The target was the peptidase C76 domain of the large tegument protein deneddylase from human herpesvirus 6B. Its binding site ran along a helix, with a hydrophobic patch at one end, glutamates at the other, and loops and a short strand alongside.

Target sequence: IITSSTNQNDSKYGPRAGKQCMSNSFSFLHTVYLNGINNSLNAGTIDAIMEEGYHLDTASTLALMLDNSDSQDYRLLTEIPRRIHSRYGVTQHELSRPFNGTLDTQKIDNEVYFGLIDFILYGKTKNCPAFAVITIGVLSRAIFFLNNTLYLFDSHPTEREATAAIYICQDIEEAYELLTAHGTEGFYYDASFIFFIETSNLSLSSHDAELLILKTYKD

The starting minibinder, 91 residues long: HRYREYFSNEELLKLAKRLSRKFKESGGRLNRRTYNYFEILVHYLARYFDNKSIEELFDILNSSDSVTNDDYVKIADELIKILKKLIREEQ

Co-folded model of the target and the binder:
């Protein structure tokens, strides 16, 4: 487990404190896309992820207001701007079709319906790195899938860990238990994969991208 | 630089003017959500603009137990003045 100095309930996030988990989850995946996972496994980078998450949550909220759109208090993944501005330029993204269902596998009339456990297995067995956001109720978290490892990001304070943290999971059961620790039977999940579209700044090495991100967030 | 990652000062001014107009036209009968949007905007600016005048507006919003619609009008009008000044200084 990699811990940090803050969580999404910190009062420094003002009127949006406690409501940013979608944007924080996206920010983790965006940071991993730009930096690589190995450069993200430290408290300083997690703190920067949380700061970007706050900025993105506020930007998403204000953009909806500029468009005179009705929205709920918690951001939906589809409400994250398609163009993400950073010092590296503009990153665009696309979402997979939504996956949803119960937490466990369901079999009805010889058909198998995807539960959360099946979604995690599907992500783990992909032949390429995968970026996913998973929402249960209002709790949004992220998983980055690389090879046989699952990197779960959770910005909520929990009984297990008071700070925003990255969990390094070796199997799907570990990730499933971390995601469901707060839930009860009968809960539903929603999930999507994120496909980041390359920008002109993606030619930078992961090392150079990390240095630039760290420099920006420390100022 | 950081406060412009998603919005220009002109876009932020547009937001402030829209909210000010809503406060003035409502006579105090706005949905609490509209007031919350204004508080989100002011908090964002106070955090990222490093501007003492904006920070003072944020402090006013958070120090009173009974911020009225008229108070929101006054604060919004002052924010508009600050943003107009910042836009002029860019040019």
């Amino acid at each position: 487990i990699i811990t940090s100095s803050t969580n999404q309930n910190d009062s420094k996030y003002g009127p949006r404190a406690g409501k940013q988990c979608m944007s924080n989850s996206f920010s983790f995946l965006h940071t991993v896309y730009l930096n690589g996972i190995n450069n993200s496994l430290n408290a300083g980078t997690i703190d920067a992820i949380m700061e970007e998450g706050y900025h993105l949550d506020t930007a998403s909220t204000l953009a909806l207001m500029l468009d005179n759109s009705d929205s709920q208090d918690y951001r939906l993944l589809t409400e994250i701007p398609r163009r993400i501005h950073s010092r590296y330029g503009v990153t665009q993204h696309e979402l997979s079709r939504p996956f949803n269902g119960t937490l466990d596998t369901q079999k009805i009339d010889n058909e198998v319906y995807f539960g959360l456990i099946d979604f995690i297995l599907y992500g783990k067995t992909k032949n390429c790195p995968a970026f996913a956001v998973i929402t249960i109720g209002v709790l949004s978290r992220a998983i980055f899938f690389l090879n046989n490892t699952l990197y779960l990001f959770d910005s909520h304070p929990t009984e297990r860990e008071a700070t925003a943290a990255i969990y390094i999971c070796q199997d799907i059961e570990e990730a499933y238990e971390l995601l469901t620790a707060h839930g009860t039977e009968g809960f539903y999940y929603d999930a999507s994969f994120i496909f980041f579209i390359e920008t002109s700044n993606l030619s930078l090495s992961s090392h150079d991208a990390e240095l630039l991100i760290l420099k920006t967030y420390k100022d | 630089h950081r406060y412009r990652e998603y919005f220009s000062n002109e876009e932020l001014l547009k937001l402030a003017k829209r909210l000010s107009r809503k406060f003035k036209e409502s006579g105090g009968r706005l949905n609490r959500r509209t007031y919350n949007y204004f508080e989100i905007l002011v908090h964002y600016l106070a955090r990222y603009f490093d501007n003492k005048s904006i920070e003072e507006l944020f402090d006013i919003l958070n120090s009173s137990d009974s911020v009225t619609n008229d108070d929101y009008v006054k604060i919004a009008d002052e924010l508009i003045k600050i943003l107009k000044k910042l836009i002029r200084e860019e040019q």

Each mutant was built on, and compared with, the best design so far, called the parent. All structures and effects here were computed rather than measured, so real binding may differ.

## Mutant 1: F7Y and R33S

Binder F7 sat against target A59, L62, A63 and L66, while binder R33 hydrogen-bonded to the backbone of target S71. Per the model, F7Y with R33S probably impaired recognition severely, and the parent stayed.

No reliable binding pose emerged. Burying a hydroxyl in a hydrophobic patch may have been costly, but losing the arginine could also have mattered.

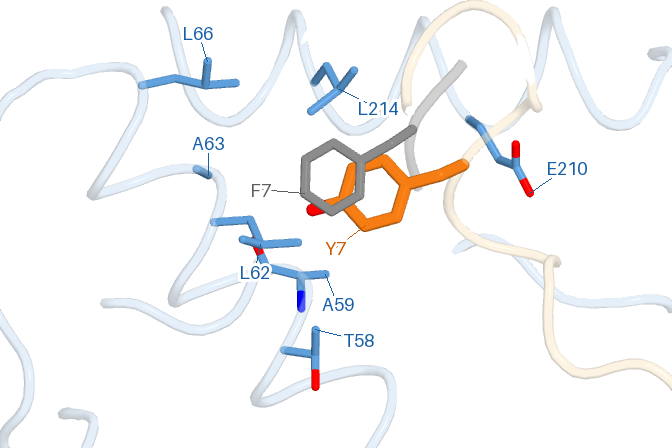
F7Y beside target A59, L62, A63 and L66, with the old side chain gray, the new one orange and target residues blue. Only one of the repeated predictions is pictured each time, with dashes for its possible hydrogen bonds; the description keeps to bonds found in a majority of the models.

## Mutant 2: Y48F and V67L

Binder Y48 hydrogen-bonded to target E51 and touched Y54 and H55; binder V67 had no steady contact. For the Y48F/V67L mutant, predicted affinity stayed about level, and neither mutation was kept.

F48 retained only target H55, and binder L67 stayed off the interface. The tyrosine's hydroxyl seemed dispensable.

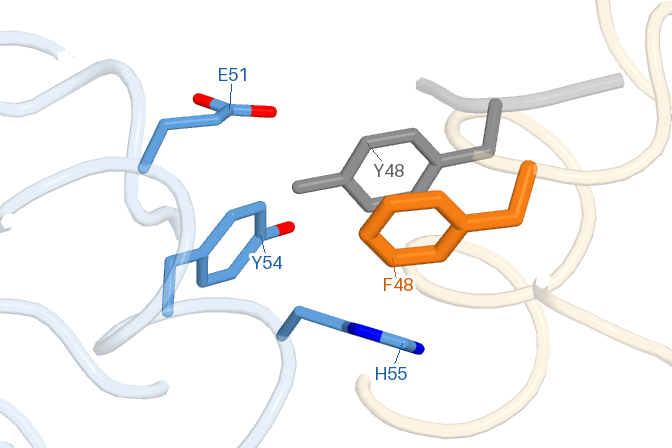
Y48F with target E51, Y54 and H55.

## Mutant 3: L19F and Y37F

The binder was changed by L19F and Y37F, at residues that both touched target M65, with the tyrosine also reaching T61. What followed for predicted binding was no net effect, so the parent remained.

Both phenylalanines kept the same partners, suggesting that this surface accepted different hydrophobic shapes.

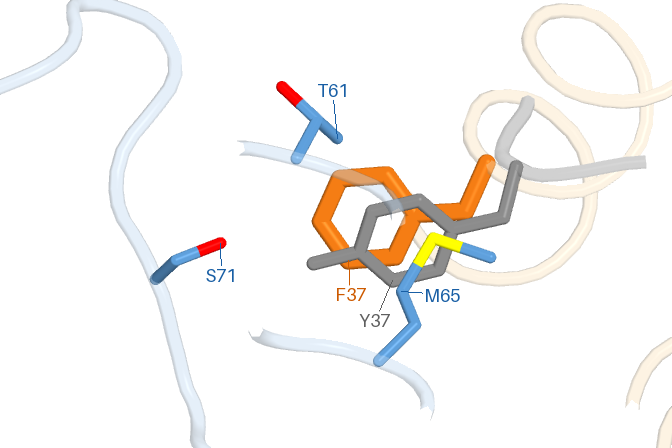
Y37F near target T61, M65 and S71.

## Mutant 4: H43I and Y44N

Binder H43 hydrogen-bonded to target Y54 and the K12 backbone, and lay against Y13, G14 and P15. Binder Y44 rested on target H55 and T58. With H43I and Y44N made, recognition was expected to deteriorate sharply, and both were dropped.

The mutant could not be placed with confidence. Losing the histidine's bonds, the tyrosine's broad packing surface or both may have been responsible.

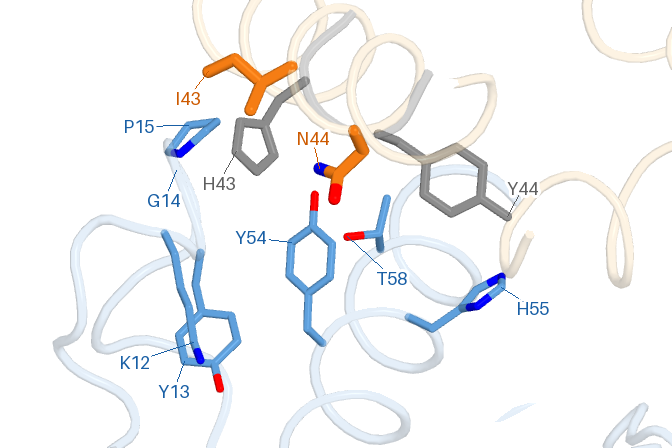
H43I and Y44N laid onto the parent's pose, near target K12, P15, Y54, H55 and T58.

## Mutant 5: H43L

H43L alone replaced the histidine that bridged the target's K12 loop and Y54. According to the model, it probably left recognition intact. It was not carried forward.

L43 touched only target Y54, while elsewhere binder Y3 gained a hydrogen bond to target E52 and binder R33 a salt bridge to target D73. The histidine's bonds thus looked replaceable. That cast suspicion on Y44N in the previous mutant, although isoleucine need not behave like leucine.

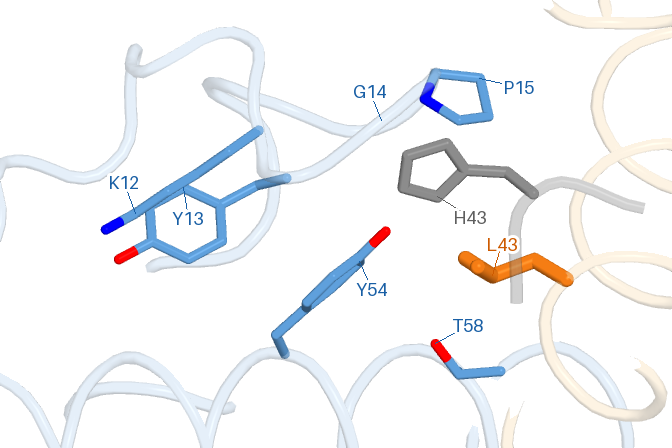
H43L beside target K12, Y13, G14, P15 and Y54.

## Mutant 6: N36D

N36, in the binder's second helix, had no steady target contact. For the N36D mutant, predicted affinity rose, and it became the parent.

D36 settled against target P15, which binder H43 released, and binder R47 and Y48 gained contacts with target H55. The negative charge may have suited nearby target R16, though no salt bridge appeared.

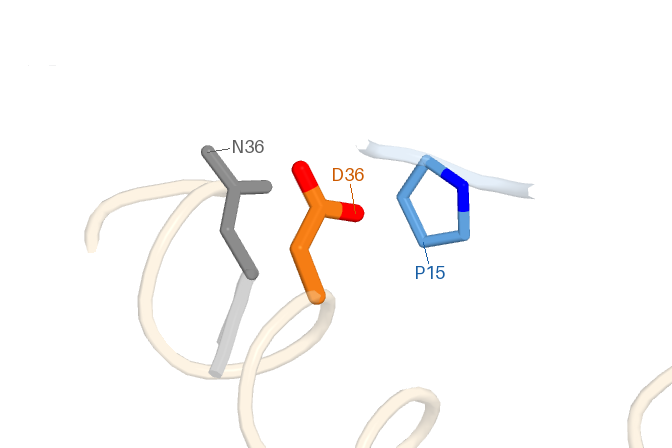
N36D with target P15.

## Mutant 7: Y3R and E5Y

Y3R and E5Y changed the binder's opening loop, where Y3 touched target H55 and E5 touched target H85. The computed result was essentially unchanged binding, and the parent stayed.

R3 had no steady partner, while Y5 kept target H85. Binder R47 switched its salt bridge from target E51 to E52, so gains and losses may have cancelled.

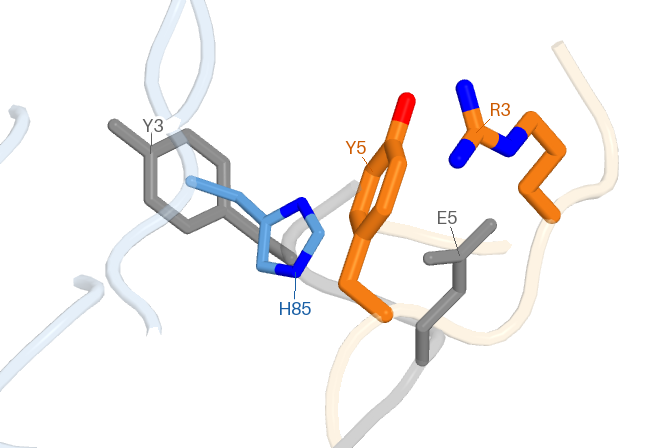
Y3R and E5Y near target H85, with the parent laid onto the new pose.

## Mutant 8: L15F and D36A

L15, in the binder's first helix, nestled among target L62, M65 and L66; binder D36 touched target P15. Once L15F and D36A were made, recognition was predicted to deteriorate, and neither was kept.

F15 no longer reached target L62, and A36 had no steady contact. Removing the helpful aspartate was a plausible cause, but the rigid ring may also have fitted less well than leucine.

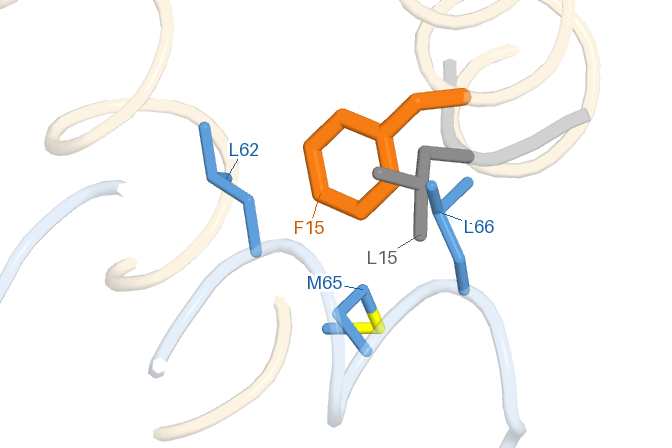
L15F against target L62, M65 and L66.

## Mutant 9: K14V and L19Y

Binder K14 only grazed target L66, and binder L19 leaned on target M65. Per the model, K14V with L19Y probably left recognition much as it was, so the parent remained.

V14 made no steady contact, and Y19 kept target M65. Binder Y37 gained a hydrogen bond to target R75, perhaps offsetting reduced packing on target L62.

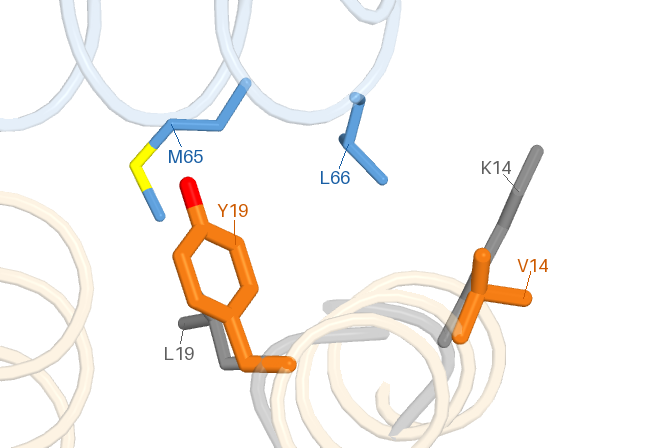
L19Y and K14V with target M65 and L66.

## Mutant 10: E5Y and Y6Q

Binder E5 touched target H85, while binder Y6 lay against target A59, P81 and H85 and bonded to the H85 backbone. With E5Y and Y6Q, modelled affinity rose relative to the parent, and both were carried forward.

Y5 stayed on target H85, and Q6 hydrogen-bonded to the backbones of target R83 and H85. Glutamine's amide can both donate and accept hydrogen bonds, which suits an exposed strand edge. That was a plausible source of the gain, though Y6Q was never tested alone.

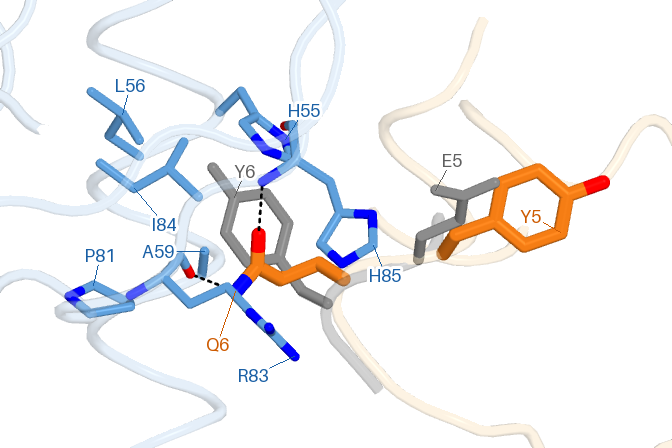
Y6Q and E5Y near target A59, P81, R83, I84 and H85.

## Mutant 11: R47Y

R47Y replaced a second-helix arginine that formed a salt bridge with target E51 and rested on Y54. What followed was impairment of predicted binding, and the arginine stayed.

Y47 touched target H55 instead, and binder Q6 lost its bond to target H85. An uncharged ring was probably a poor substitute beside the target's glutamates.

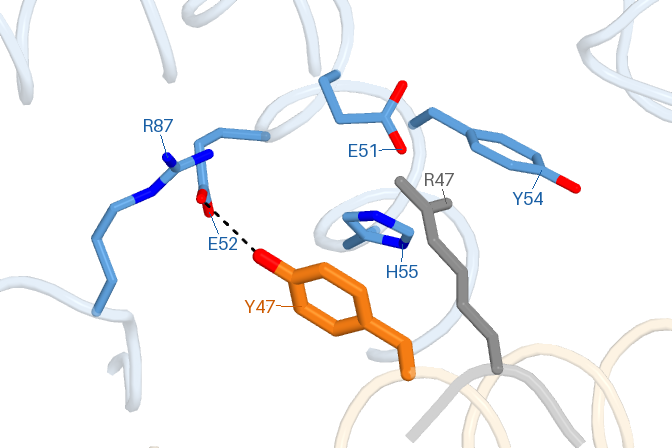
R47Y among target E51, E52, Y54, H55 and R87.

## Mutant 12: R18E and Y37N

Binder R18 hydrogen-bonded to the backbone of target M65, and binder Y37 covered target T61 and M65. With R18E and Y37N in place, recognition was expected to improve, and this mutant became the parent.

E18 had no steady contact, and N37 kept only target M65. Contacts were only lost, so they did not explain the gain, and neither mutation could be credited alone.

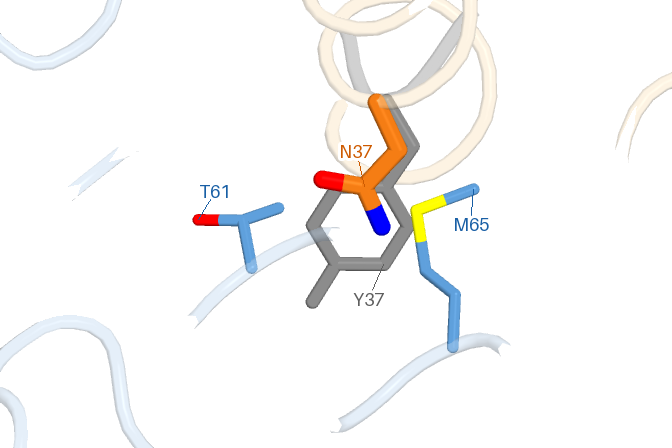
Y37N beside target T61 and M65.

## Mutant 13: Y5L and D36Y

Binder Y5 now only brushed target H85, while binder D36 sat on target P15. By the model's account, Y5L with D36Y probably impaired recognition greatly, and both were discarded.

The binder shifted. Y36 lay against target P15 and R16 and bonded to the P15 backbone, while binder L5 skimmed target H55. Contacts with target E52, T58 and L66 were lost elsewhere, so local gains may have come at the expense of overall fit.

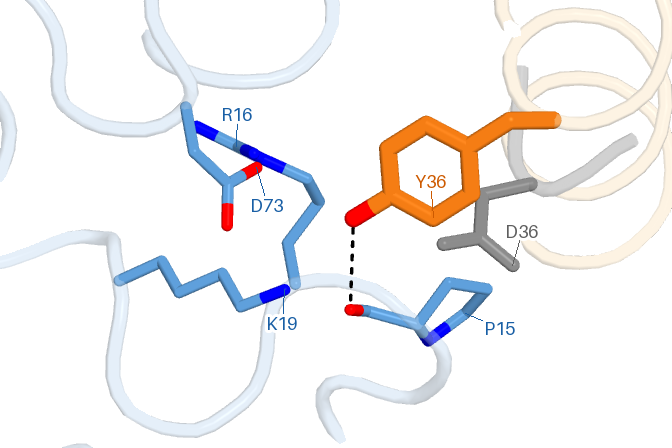
D36Y with target P15, R16, K19 and D73.

## Mutant 14: Y5S

Y5S alone removed the binder ring that lightly touched target H85. Predicted affinity fell far below the parent's, and the tyrosine was retained.

S5 had no steady partner, and the pose moved. Binder Y3 lost target S86 and its bond to E52, and binder Q6 lost its bond to target R83. Y5's faint contact could not explain so large a drop; perhaps a larger side chain helped hold the loop in shape.

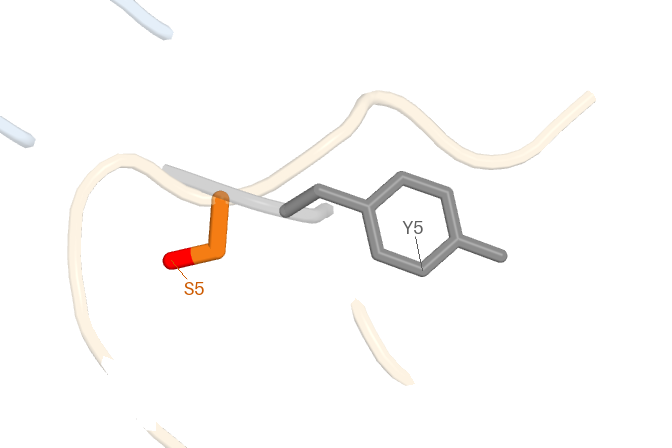
Y5S, with the parent laid onto the new pose.

## Mutant 15: R2Q and R47Y

The binder was changed by R2Q and R47Y, where R2 had touched target G89 and R47 had engaged target E51 and Y54. A large impairment of predicted binding followed, and the parent stood.

Q2 made no steady contact, and Y47 again traded the salt bridge for target H55. The drop exceeded that of R47Y alone, hinting that R2 mattered too, although the parents differed.

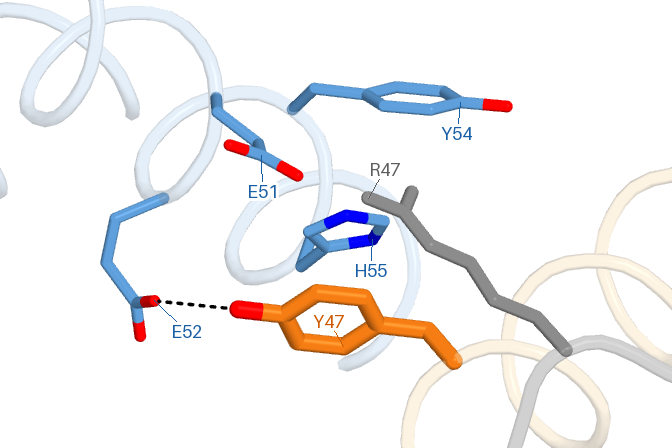
R47Y near target E51, E52, Y54 and H55.

## What the target wanted

The best design was mutant 12, which carried E5Y, Y6Q, R18E, N36D and Y37N. It was predicted to bind far better than the start, with a confidently modelled interface.

Final sequence: HRYRYQFSNEELLKLAKELSRKFKESGGRLNRRTYDNFEILVHYLARYFDNKSIEELFDILNSSDSVTNDDYVKIADELIKILKKLIREEQ

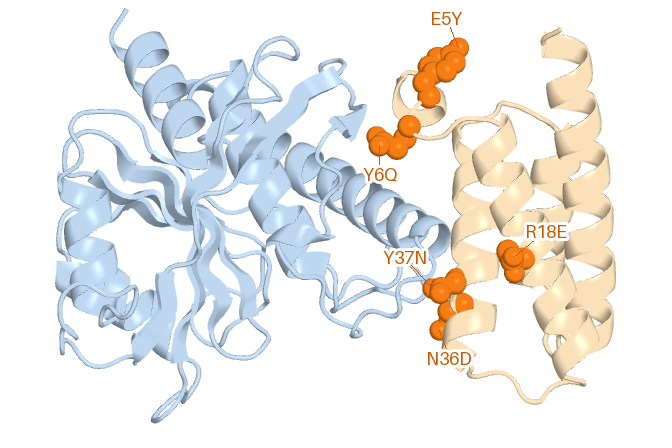
The final complex, with the target pale blue, the binder pale orange and side chains that differ from the start as orange spheres.

The predictions favored a hydrophobic center, with binder F7, L15, L19 and L41 covering the patch around target L62, M65 and L66, and binder I40 and Y44 meeting target T58. Around it, they favored aspartate at binder position 36 beside target P15, and arginine at 47 paired with target E51. Binder R33 held target S71 and D73, while binder E18 and N37 were favored as a pair for unclear reasons.

In the binder's opening loop, the preferred combination was tyrosine at 5 and glutamine at 6, the latter bonding to the target strand at R83 and H85. Binder positions 19, 43 and 48 tolerated the other hydrophobic or aromatic side chains found in L19F, L19Y, H43L and Y48F.

The clearest things to avoid were serine at binder position 5 and tyrosine at 47. The predictions also disfavored F7Y/R33S, H43I/Y44N, L15F/D36A, Y5L/D36Y and R2Q/R47Y, though blame within each pair remained uncertain.